# Nanobody mutations at the interface with a putative bacterial endonuclease

The starting design is a nanobody (VHH) modelled against a putative endonuclease from bacteria. All structures and outcomes here are computational predictions, untested by experiment.

Target sequence: MNWVVYVLRCADDSLYTGITKDIERRIYEHNECDQKGAKYTRARRPVKLVYQEPHEDRASASQREHAIKQLSRSQKLGLVNAS

Starting nanobody: QVQLVESGGGLVQAGDSLRLSCAASGRTSSLYMTAWFRQAPGKEREFVAAIVLSRGYTYYADSVRGRFTISKDNAKNTVNLRMNSLKSEDTAIYYCAAVKDISVTGRPEASDFDYWGQGTQVTVSS

Backbone model:
């Protein structure tokens, strides 16, 4: 089962990074589900997927998620725009 | 390769309900998302509702959430928009749009769509 590291662009142009095994479900939750969404994105709806990359397992995805979160906004935009 | 035809528009009173249908024909099996947009005179085309055809996930503009329902009928190859509690500000031409690009996820924008119907007029009088 593939893990995915993803980046969302929020309505205020901020970027959110997360991981999931089901990107379609997770994006729906961020935009439409108050119980299962994230506080950060719920306050900044609508959100749109702007980057994703597959990973074989959760450990690899979590490590990459952490690395992306440490990037500056400019570096994150470089990742998004290169894809 | 994909043709979309809207139907169900008309003149109604505020508070009424109306049901729009979008019939798709041609190479429809690869469609990912179908959406409704609307355009009032002098305004840009705005998002109303969308459905991811394979999974059934639905998205709504805040202005219609709780009043409108988007659904699909796989047997008839149609996508429907049930509009309840209509208001004068819902007056617009309603367009059906569709896209094959699976990378379009979340709430869409008009530029994400490749196929467009000719539109159906909905007029809500007070």

Numbering is sequential along each chain, without an antibody numbering scheme. The nanobody's CDR2 residues Y57 and Y59 lie along a target helix spanning E24 to E32. Around them, binder Y32 hydrogen-bonds to target E24, R55 forms salt bridges with target D22 and E24, and framework R65 pairs with target E32. In CDR3, T105, R107 and D112 meet target L49, P46 and K48, respectively, on a strand and neighbouring loop.

Each candidate mutates the reference, the best design so far, and is compared with it.

## 1. Y57M and Y59T

This candidate ranks far lower than the starting reference. Y57 rests on target E24, R25 and Y28, and Y59 on target Y28, N31 and E32. Without these rings no reliable pose emerges, suggesting that flexible methionine and short threonine together cover the helix poorly.

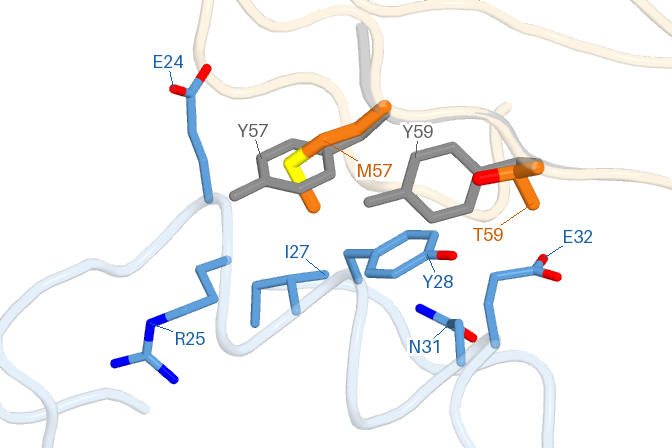
Y57M and Y59T overlaid on the reference pose near target E24, Y28 and E32, with old side chains gray, new ones orange and target residues blue. Each close-up shows one of several predicted models, with close polar atoms joined by dashes; the text goes by what most predictions agree on, which may be fewer bonds.

## 2. S54R, Y57K and D112F

The modelled interaction gets weaker. S54 only grazes target E24, but Y57K removes a ring beside target R25 and adds a like charge, while D112F eliminates the salt bridge to target K48. Either could contribute, and the new contacts are uncertain.

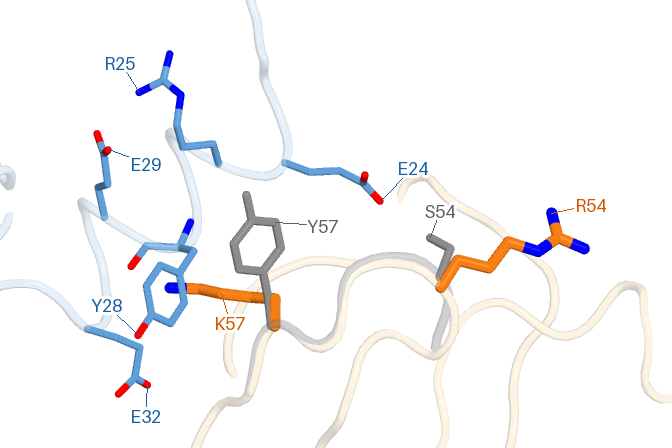
Y57K and S54R overlaid on the reference pose near target E24, R25 and Y28.

## 3. Y32F and Y57V

These mutations give a much poorer predicted binder, with no dependable placement. Phenylalanine in CDR1 lacks the hydroxyl for hydrogen bonding to target E24, and valine is probably too short to span the helix surface under Y57.

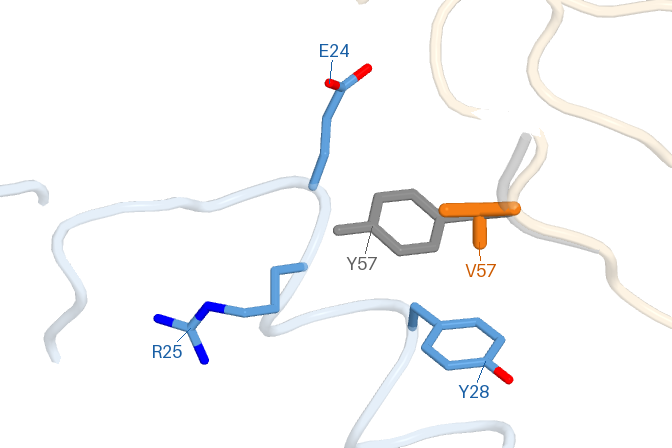
Y57V overlaid on the reference pose near target E24, R25 and Y28.

## 4. S54F, R55S and T58I

The candidate ranks far lower, and its pose is unresolved. Serine cannot reproduce the charge pairing of R55 with target D22 and E24. That is a plausible cause, although hydrophobic groups also replace S54 and T58 at the interface's edge.

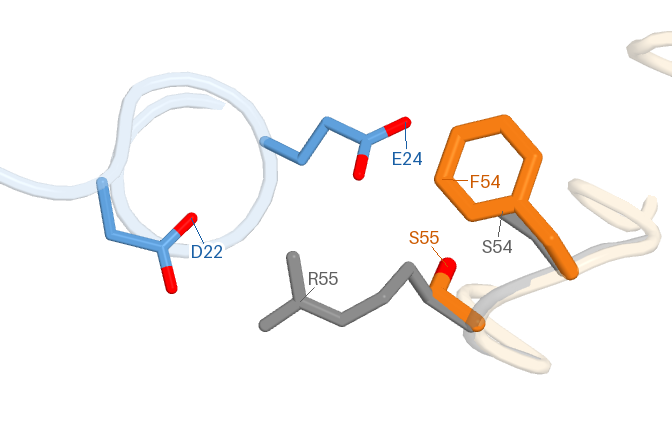
R55S and S54F overlaid on the reference pose near target D22 and E24.

## 5. Y32Q and Y57N

Predicted binding weakens sharply. Glutamine could in principle retain the hydrogen bond to target E24, but asparagine offers little of the flat surface that Y57 lays against the helix. Without a trustworthy pose, neither idea can be checked.

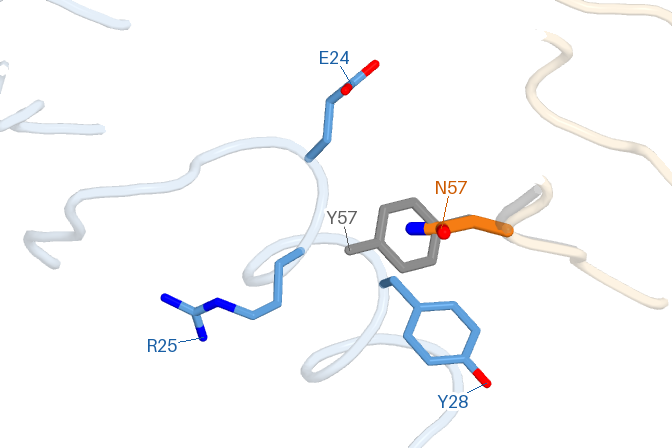
Y57N overlaid on the reference pose near target E24, R25 and Y28.

## 6. S54I and Y57F

This is a better predicted binder and becomes the reference. F57 covers target E24, R25 and Y28 as tyrosine does, so the hydroxyl appears dispensable. I54 has no persistent target contact, giving up serine's glancing one with E24. These contacts do not explain the gain or assign it to either mutation.

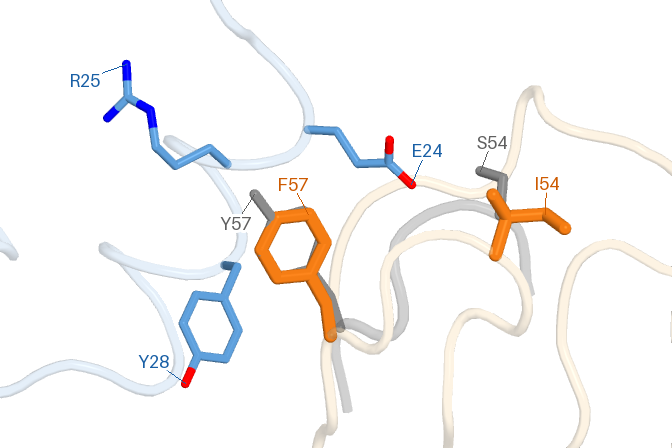
Y57F and S54I with target E24, R25 and Y28.

## 7. F57M and Y59R

The modelled interaction becomes much weaker, and the nanobody cannot be placed with confidence. Arginine might seem suited to target E32, but this pair removes the rings flanking target Y28, whose packing flexible chains may struggle to replace.

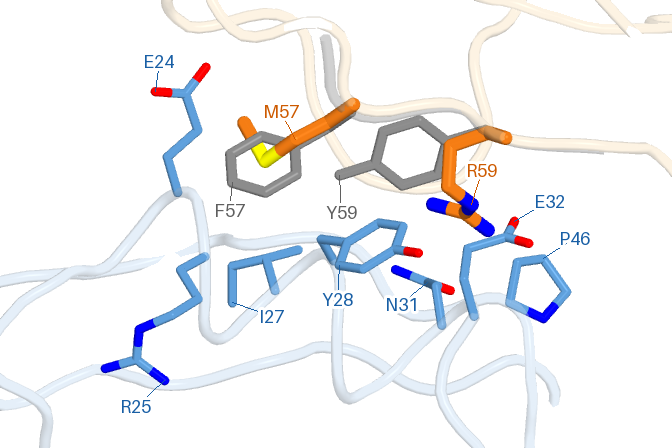
Y59R and F57M overlaid on the reference pose near target Y28, N31 and E32.

## 8. Y59F, G106H and D112Q

The result ranks far lower, without a settled pose. F59 keeps a ring but loses the hydroxyl. Histidine may crowd the spot where CDR3's G106 brushes target I27, N31 and V47, and neutral Q112 cannot form a salt bridge with target K48. Their effects cannot be separated.

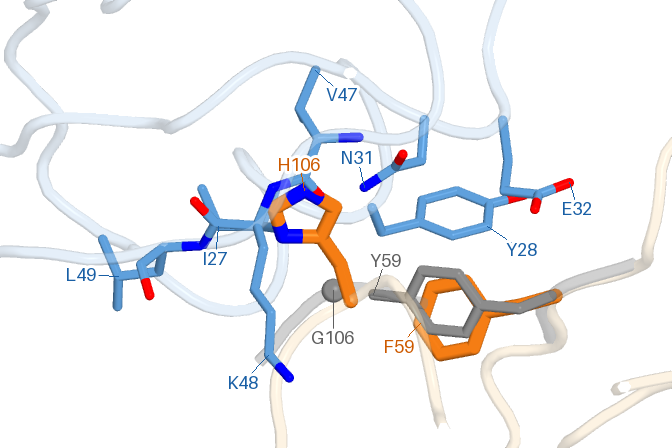
Y59F and G106H overlaid on the reference pose near target Y28, N31 and V47.

## 9. R55K, T58Q and D112Q

A much poorer predicted binder results, its docking uncertain. Lysine keeps the charge of R55 but may bridge target D22 and E24 less well than arginine's forked tip. Q58 adds length near target Y28 and E32, and Q112 again removes the charge facing target K48.

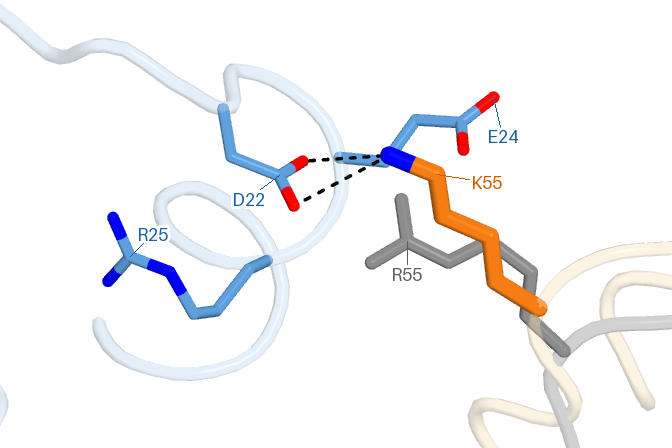
R55K with target D22, E24 and R25.

## 10. F57Y and Y59L

This pair ranks far lower and yields no convincing complex. Tyrosine at 57 already packs against the helix in the starting design, so suspicion falls mainly on L59, which may not cover target Y28, N31 and E32 as a ring does.

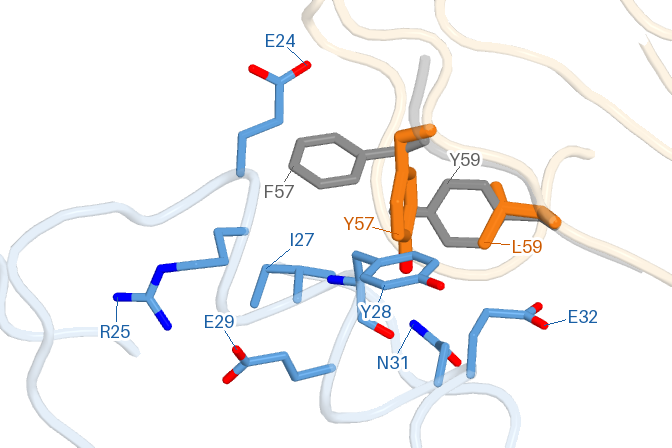
F57Y and Y59L overlaid on the reference pose near target R25, Y28 and E32.

## 11. D101S and D112E

The modelled interaction gets stronger, and both mutations join the reference. E112 preserves the salt bridge with target K48, while position 101 stays without lasting target contact. Binder T105 and R107 gain hydrogen bonds to K48, and T105 also bonds backbone to backbone with target L49. The longer acid, the serine or both may help CDR3 settle against the strand.

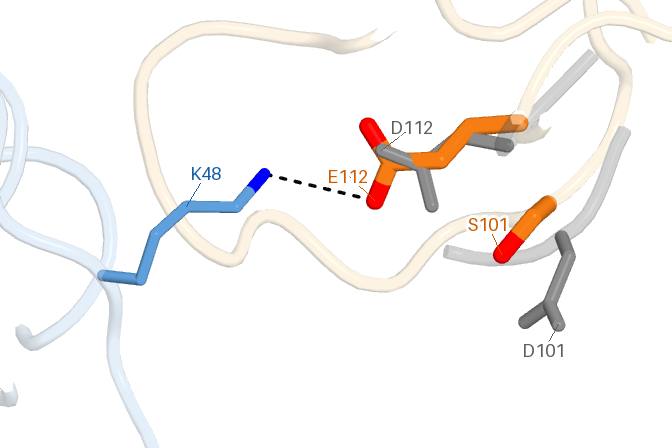
D112E and D101S with target K48.

## 12. R55E and T58V

The ranking falls steeply, and no reliable pose remains. Glutamate replaces a positive charge beside target D22 and E24 with a negative one, making repulsion a likely cause. Valine also removes the hydroxyl of T58, which only skims the helix.

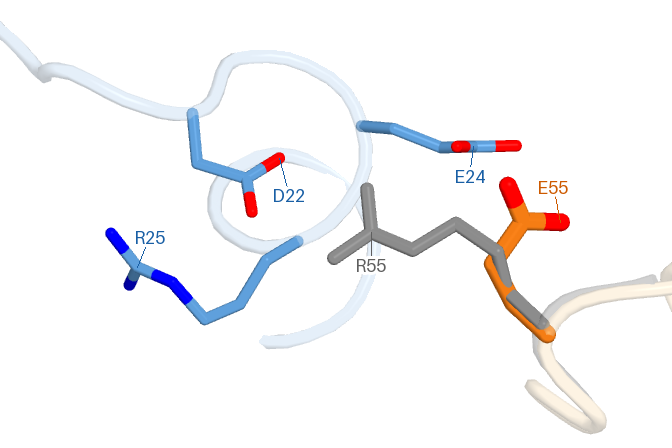
R55E overlaid on the reference pose near target D22, E24 and R25.

## 13. G106E and R107I

This candidate is a far poorer predicted binder, with an undetermined pose. R107 lies against target P46 and shares a backbone hydrogen bond with target K48. Branched isoleucine, together with a side chain added at G106, may distort this close-fitting CDR3 segment.

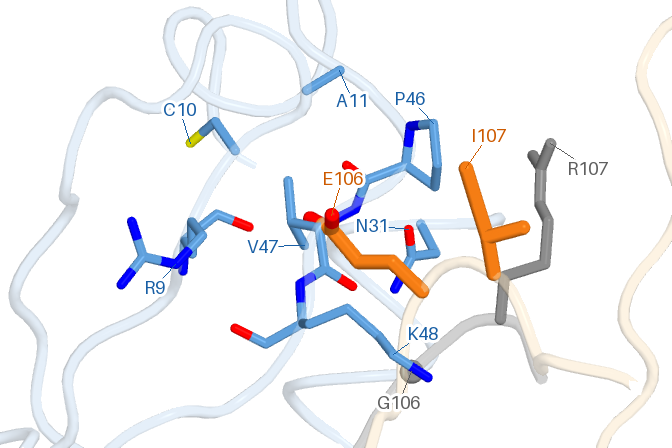
R107I and G106E overlaid on the reference pose near target P46, V47 and K48.

## 14. T58P and E112D

Modelled binding becomes far weaker, leaving the new contacts unclear. Aspartate at 112 pairs with target K48 in earlier references, so proline is the likelier culprit. It removes a backbone NH and could misalign the neighbouring F57 and Y59 rings, though the shorter acid may contribute.

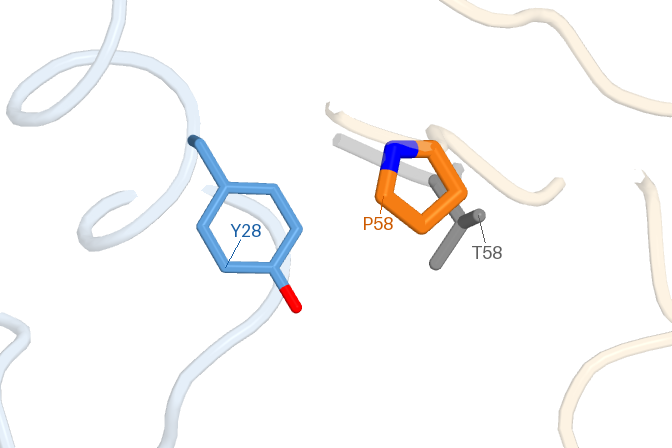
T58P with target Y28.

## 15. Y59K and G106E

These mutations rank far lower and give no well-defined complex. Lysine sacrifices the ring against target Y28, N31 and E32, while glutamate may not fit where G106 approaches the target. Any attraction of K59 to target E32 appears insufficient to compensate.

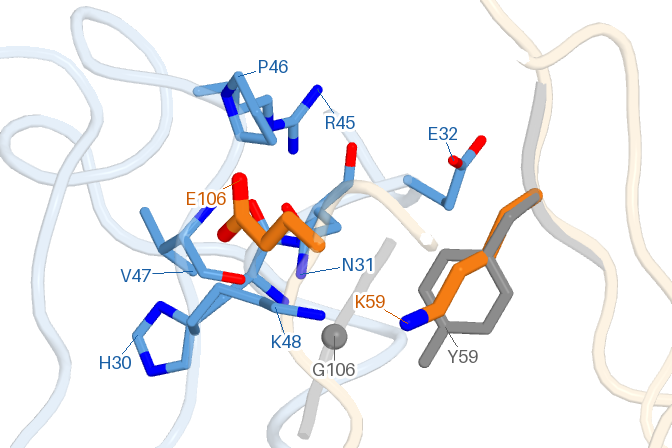
Y59K and G106E overlaid on the reference pose near target N31, E32 and V47.

## 16. Y32R, T105L and F113L

The candidate is a much better predicted binder and becomes the reference. R32 turns the hydrogen bond to target E24 into a salt bridge. L105 loses threonine's backbone bond to target L49 but packs against target I23, E24 and I27, with a backbone hydrogen bond to K48. Position 113 has no persistent target contact before or after. Charge pairing and hydrophobic packing plausibly both help, though no mutation is isolated.

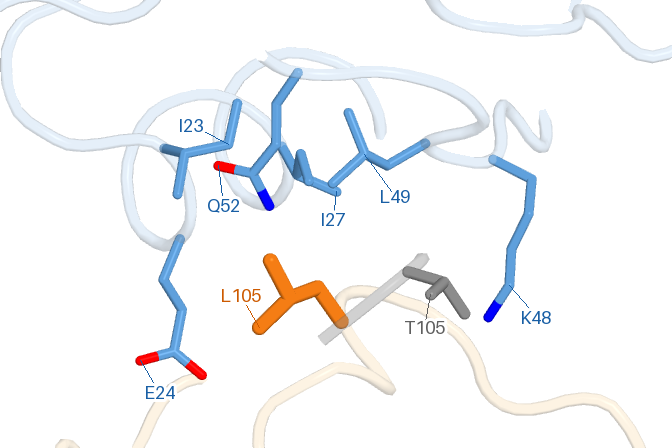
T105L with target I23, E24, I27 and K48.

## The final design and what the target favors

Candidate 16 is the best overall, ranking far above the start with a confidently predicted interface. It carries Y32R, S54I, Y57F, D101S, T105L, D112E and F113L.

Final nanobody: QVQLVESGGGLVQAGDSLRLSCAASGRTSSLRMTAWFRQAPGKEREFVAAIVLIRGFTYYADSVRGRFTISKDNAKNTVNLRMNSLKSEDTAIYYCAAVKSISVLGRPEASELDYWGQGTQVTVSS

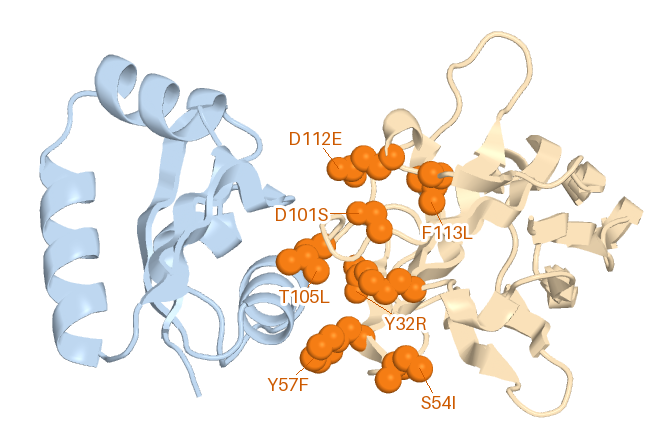
The final complex, with the target pale blue, the binder pale orange and side chains differing from the start as orange spheres.

The predictions favor aromatic rings along the target helix, with phenylalanine or tyrosine at binder position 57 and tyrosine at 59. Arginines at 32, 55 and 65 complement the target's acidic D22, E24 and E32, and the backbone of binder Y60 also bonds to E32. In CDR3, the favored combination is leucine at 105 against target I23 and I27, glycine at 106, arginine at 107 against target P46, and an acid at 112 for target K48.

Changes to avoid are nonaromatic residues at 57, replacement of R55 or Y59, loss of the charge at 112, proline at 58 and bulk at 106. Every candidate combines mutations, so these individual preferences remain inferences.